The target is a subtilisin inhibitor domain-containing protein from Actinophytocola.

Target sequence: MNLTRIGGALLAAALPFAVTGVASASTSTSLTLTLSSPDGVEEVVELECDPPGGSHPNAKSACVELHMAQGDFDKLADHQPSASCTMEYRPLTAEARGTWHGNPADWRHEFGNDCTLRAATGSVFRF

Starting minibinder sequence: DDYVDMSGLSDDNKDYVQAMREEQNGYLKGIAREYSAEERERIHRQFMQKLRELVERLRRSEQQ

All structures and binding changes described here are computed predictions, not laboratory measurements.

## Variant 1

We begin with p.Tyr16Phe+p.Leu58Arg+p.Ser61Ala. Binder Tyr16, in helix 1, hydrogen-bonds to target Asp50 and His67 and nestles against Pro52, Lys60, Cys63 and Val64. In helix 2, Leu58 rests on target Asp50 and Pro51, while Ser61 grazes Pro51.

With these substitutions in place, predicted binding is far weaker than for the starting design, which remains the parent. No reliable pose emerges. Phenylalanine lacks tyrosine's hydrogen-bonding hydroxyl, and arginine puts charge in a nonpolar side chain's place; either could be responsible.

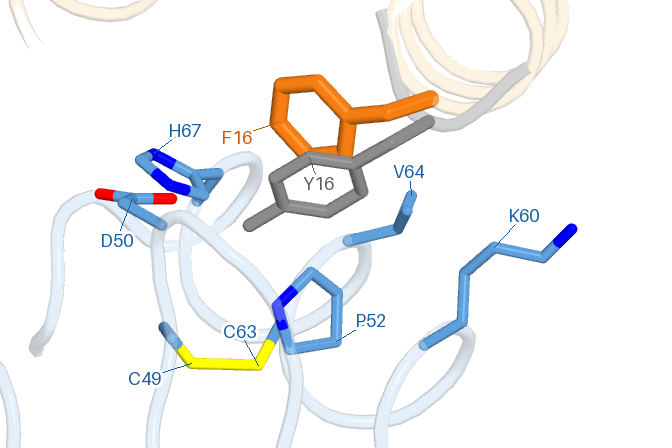
p.Tyr16Phe laid onto the parent's pose near target Asp50, Val64 and His67, with the old side chain gray, the new one orange and target residues blue. The close-ups each come from a single predicted structure, whose polar contacts are dashed; only those that persist from model to model count as bonds in the text.

## Variant 2

In p.Tyr27His+p.Phe47Leu, the outgoing binder rings lie against target His79 and Met68, respectively.

The binder is predicted to hold the target less firmly, so the parent stays. The pose shifts, and neither new residue keeps a consistent contact. The smaller side chains may fail to support the original arrangement.

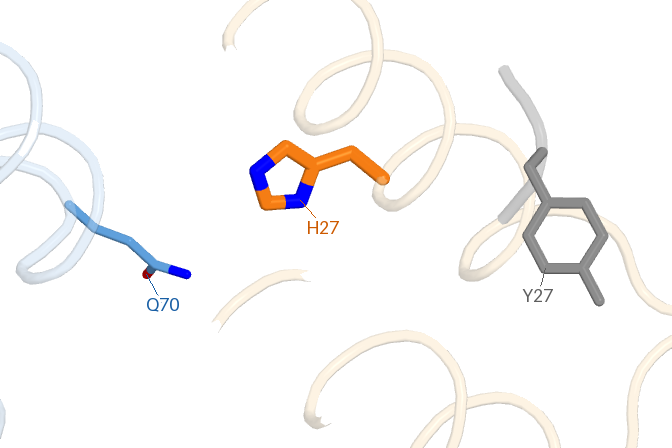
p.Tyr27His near target Gln70, with the parent laid onto the variant's pose.

## Variant 3

p.Tyr16Phe+p.Leu54Phe removes the binder hydroxyl that bonds to target Asp50 and His67, and enlarges a helix 2 leucine resting on Asp50.

This variant's computed binding falls far below the parent's, and it is dropped. The model cannot place it with confidence. Both Phe16 variants behave this way, suggesting that the hydroxyl matters, though neither isolates it.

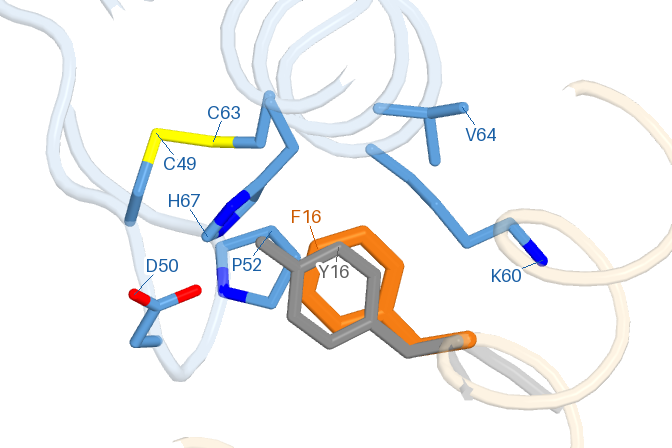
p.Tyr16Phe laid onto the parent's pose, among target Asp50, Pro52, Val64 and His67.

## Variant 4

p.Tyr27His+p.Leu54Glu replaces the binder residues touching target His79 and Asp50, respectively.

The prediction flags a large affinity loss, and the parent is kept. No dependable pose is found. Glu54 would bring a negative charge beside target Asp50, and repulsion could add to any cost of His27.

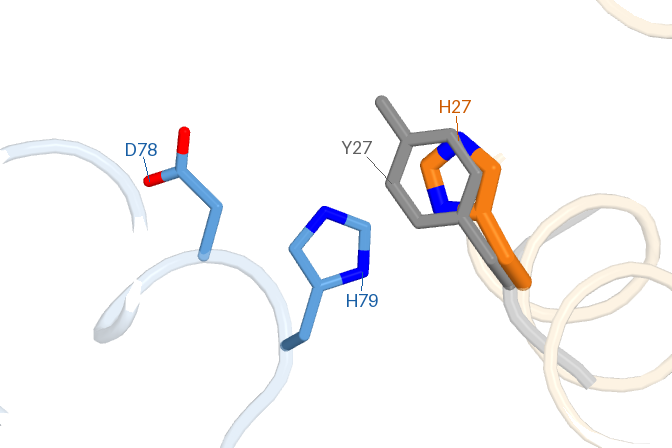
p.Tyr27His laid onto the parent's pose beside target Asp78 and His79.

## Variant 5

Next is p.Glu23Ala+p.Arg60Glu. Binder Glu23, in helix 1, lies against target Val64 and Met68; Arg60 makes no lasting contact.

The pair seems to help predicted binding, and this variant becomes the parent. Ala23 keeps the Met68 contact, while Glu60 stays clear of the target. Taking a carboxylate off a hydrophobic patch is a plausible benefit, though the substitutions are not separated. The gain comes even as binder Phe47 loosens from Met68 and binder Arg57 loses its salt bridge to target Asp50.

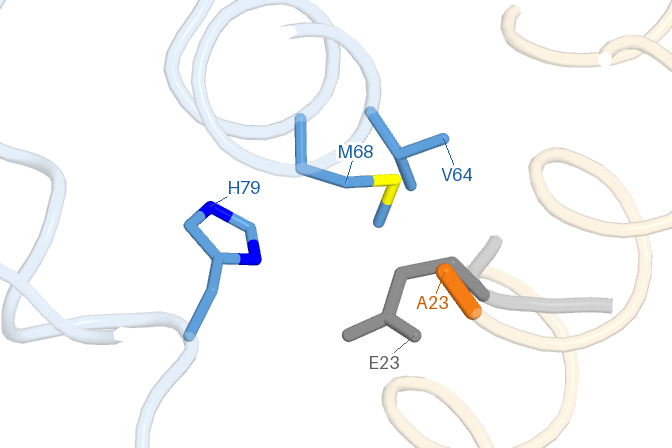
p.Glu23Ala beside target Val64, Met68 and His79.

## Variant 6

p.Ala37Lys+p.Phe47Gln alters the binder's helix 2, where Ala37 has no regular target contact and Phe47 now only brushes target Met68.

Set against the parent, this variant is a stronger predicted binder and takes its place. Lys37 remains outside the interface and Gln47 still skims Met68, but the salt bridge from binder Arg57 to target Asp50 returns. That may explain the gain, as an indirect effect of either substitution.

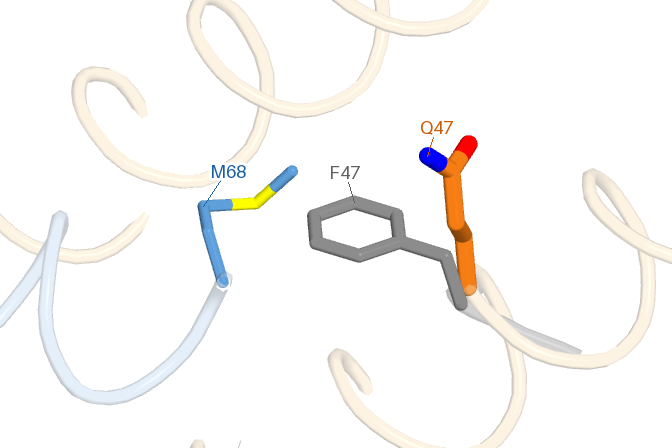
p.Phe47Gln beside target Met68.

## Variant 7

In p.Ala19Gly+p.Leu54Lys, binder Ala19 lightly touches target Val64, and Leu54 leans on target Asp50.

With this pair in place, modelled binding is much weaker, so the parent stands. The pose becomes uncertain. Glycine can destabilize a helix, and since variants with either charge at 54 fare badly, that position may need leucine's shape more than a charge partner.

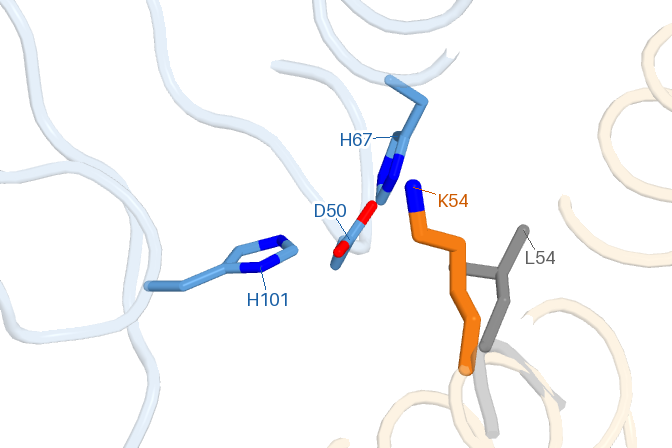
p.Leu54Lys laid onto the parent's pose near target Asp50, His67 and His101.

## Variant 8

p.Asn13His+p.Gln24Leu+p.Leu58Asn changes binder Asn13, which grazes target Pro51; Gln24, which lies against Met68; and Leu58, which covers Asp50 and Pro51.

The binder is expected to hold the target far less firmly, and the variant is discarded. It has no trustworthy pose. Small, polar asparagine may cover proline's nonpolar ring poorly, but the other substitutions could contribute.

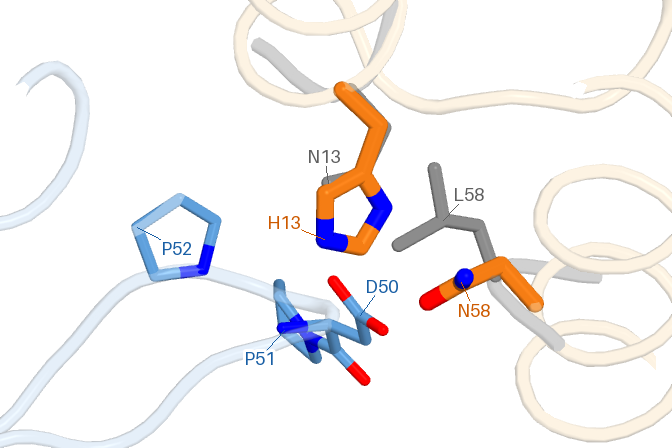
p.Leu58Asn and p.Asn13His laid onto the parent's pose by target Asp50, Pro51 and Pro52.

## Variant 9

In p.Met20Leu+p.Asn25Asp+p.Tyr35Leu, binder Met20 in helix 1 sits against target Val64 and His67. Asn25 and the loop residue Tyr35 lack persistent contacts.

The variant's predicted binding outperforms the parent's, and all three substitutions carry forward. Leu20 reaches target Met68 as well as Val64 and His67, while Asp25 and Leu35 stay off the interface. Branched, less flexible leucine may fit this largely hydrophobic helix face better, although effects from the other two cannot be excluded.

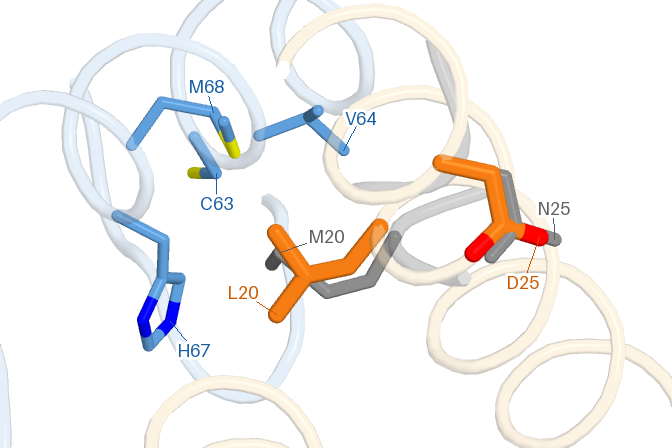
p.Met20Leu and p.Asn25Asp, shown with target Cys63, Val64, His67 and Met68.

## Variant 10

p.Tyr27Leu+p.Arg57Asp replaces binder Tyr27, now against target Met68 and His79, and Arg57, which forms a salt bridge with Asp50 and contacts His101.

The model flags an affinity loss, leaving the parent unchanged. Leu27 keeps tyrosine's partners, but Asp57 only brushes target Thr27. The likelier cause is thus at 57, where a short, negative side chain cannot pair with Asp50.

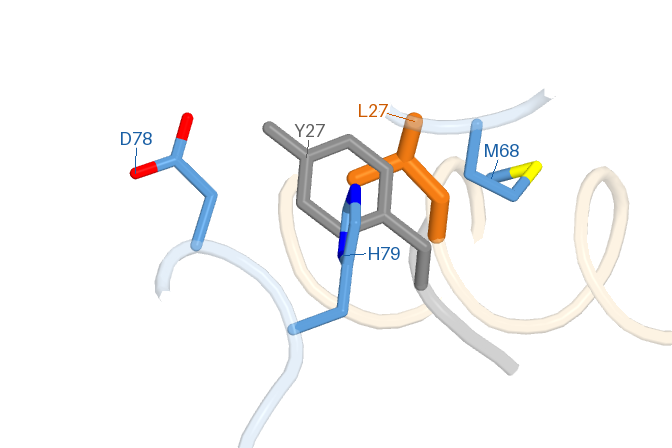
p.Tyr27Leu beside target Met68, Asp78 and His79.

## Variant 11

p.Asn13Tyr+p.Arg57Gln changes binder Asn13, at the fringe of target Pro51, and Arg57, the partner of Asp50 and His101.

The pair seems to hurt predicted binding and is not kept. Tyr13 settles against Pro51, but Gln57 merely skims target Thr27 and Asp50. The closer proline contact apparently cannot offset the loss of arginine's charge and reach.

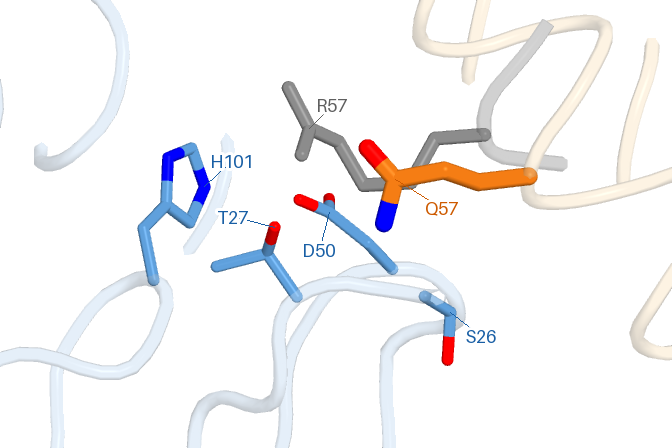
p.Arg57Gln near target Ser26, Thr27, Asp50 and His101.

## Variant 12

In p.Ala23Val+p.Leu58Arg, binder Ala23 touches target Met68, and Leu58 lies over Asp50 and Pro51.

Compared with the parent, this is a far weaker predicted binder, and it is set aside. No convincing pose is obtained. Arg58, shared with variant 1, is a reasonable suspect, though valine also suits helices less well than alanine.

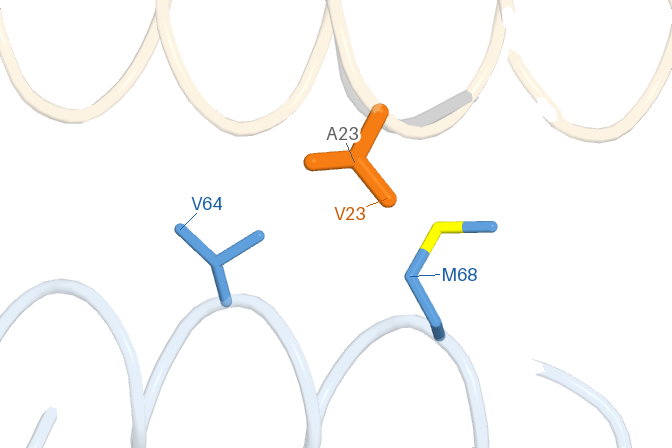
p.Ala23Val laid onto the parent's pose beside target Val64 and Met68.

## Variant 13

p.Arg33Gly+p.Lys50Ala removes a positive charge from each binder helix, at residues with no sustained target contact.

With both in place, computed binding is about the same, and the parent is retained. Neither replacement engages the target, which probably explains the tolerance.

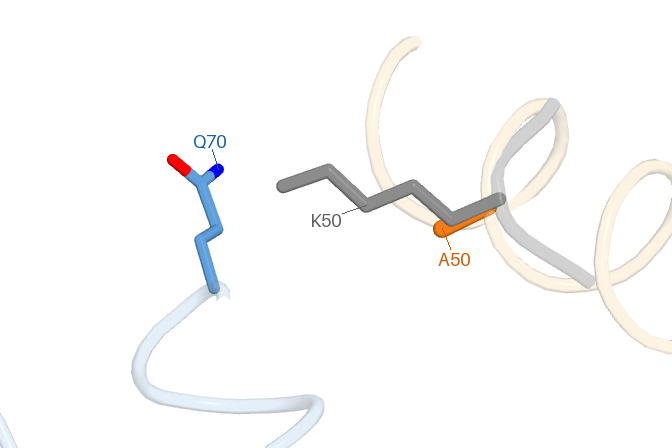
p.Lys50Ala on the binder, shown with target Gln70.

## Variant 14

p.Arg57Asn+p.Leu58Ile alters neighboring binder residues that both touch target Asp50, with Arg57 also meeting His101 and Leu58 meeting Pro51.

The binder is predicted to grip the target less firmly, so the parent continues. Asn57 only grazes target Thr27, and Ile58 keeps Asp50 but loses Pro51. Both the missing salt bridge and isoleucine's different branching may weaken the hold on this target loop.

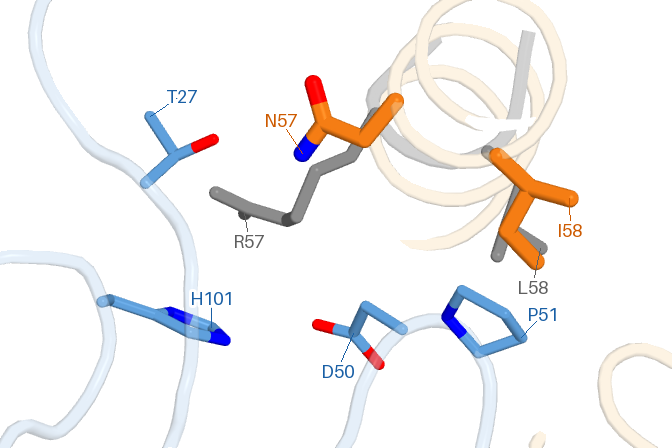
p.Arg57Asn and p.Leu58Ile near target Thr27, Asp50, Pro51 and His101.

## Variant 15

p.Lys50Leu+p.Leu58Met changes binder Lys50, which has no stable contact, and Leu58, which rests against target Asp50 and Pro51.

Modelled binding underperforms the parent's by a wide margin, and the variant is dropped. Yet Met58 keeps both partners, Leu50 brushes target His67, and binder Leu54 gains a contact with His67. The contacts do not explain this result.

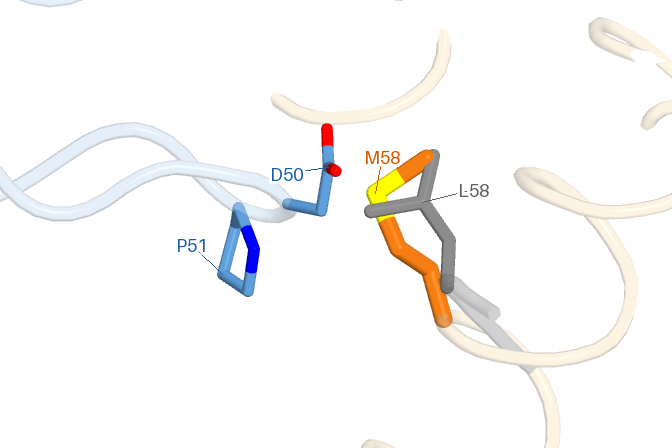
p.Leu58Met beside target Asp50 and Pro51.

## Variant 16

p.Tyr27Ser+p.Leu58Val shortens the binder side chains covering target Met68 and His79 (Tyr27) and Asp50 and Pro51 (Leu58).

The prediction flags a large drop in affinity, and the parent stays. The binder cannot be positioned reliably, perhaps because packing is thinned at both ends of the interface at once.

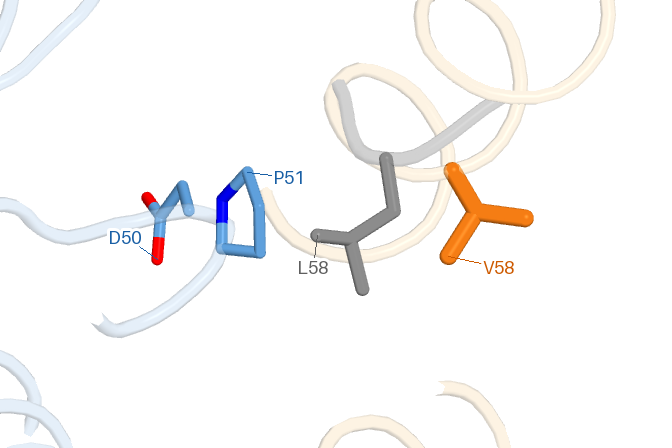
p.Leu58Val laid onto the parent's pose beside target Asp50 and Pro51.

## Variant 17

In p.Leu54Met+p.Arg57His, both outgoing binder residues touch target Asp50, and Arg57 adds the salt bridge and a contact with His101.

The pair appears to hurt predicted binding and is not adopted. Met54 trades Asp50 for target His67. His57 lies against Asp50 and hydrogen-bonds to its backbone, but mostly neutral histidine is probably a poor stand-in for arginine's charge pairing.

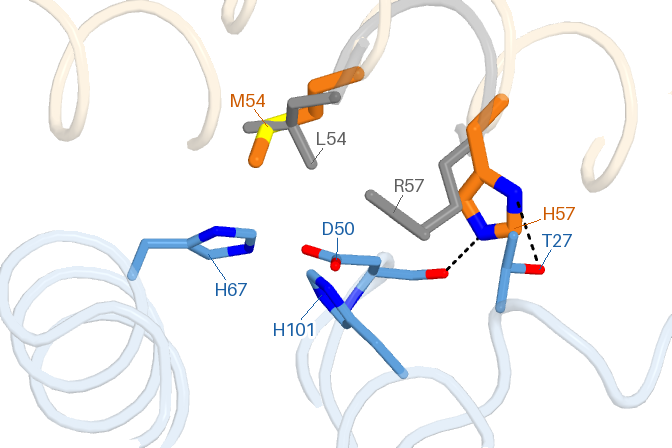
p.Arg57His and p.Leu54Met near target Thr27, Asp50, His67 and His101.

## What the predictions favor

The best design is variant 9, which carries p.Met20Leu+p.Glu23Ala+p.Asn25Asp+p.Tyr35Leu+p.Ala37Lys+p.Phe47Gln+p.Arg60Glu. It is predicted to bind far better than the starting design, with a confidently modelled interface.

Final sequence: DDYVDMSGLSDDNKDYVQALREAQDGYLKGIARELSKEERERIHRQQMQKLRELVERLRESEQQ

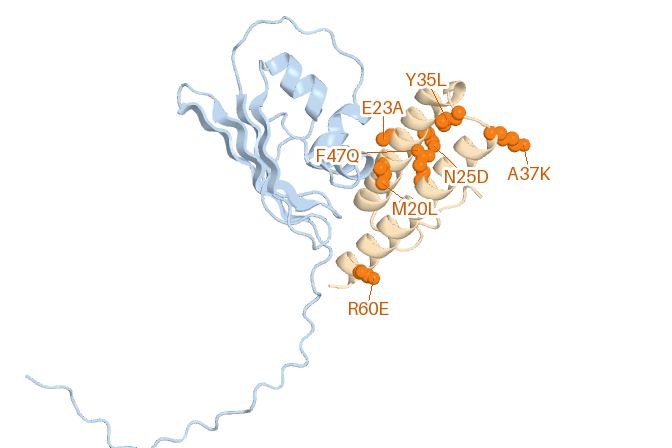
The final complex, with the target pale blue, the binder pale orange and side chains that differ from the start as orange spheres.

Substitutions always came in groups, so each preference is an inference. On binder helix 1, the predictions favor tyrosine at 16, with its ring against target Pro52, Lys60, Cys63 and Val64 and its hydroxyl bonded to Asp50 and His67. The target's Val64 and Met68 patch appears to suit uncharged partners: leucine at 20 and a small alanine at 23, with Gln24 alongside. A bulky Tyr27 extends the contact to target His79.

On helix 2, the predictions favor Leu54, Arg57 and Leu58 around target Asp50, with the long, positive arginine forming a salt bridge and reaching His101, and Leu58 covering Pro51. They argue against removing the Tyr16 hydroxyl, shrinking Tyr27, placing either charge at 54, neutralizing or reversing the charge at 57, and replacing Leu58, even with a similar hydrophobic residue.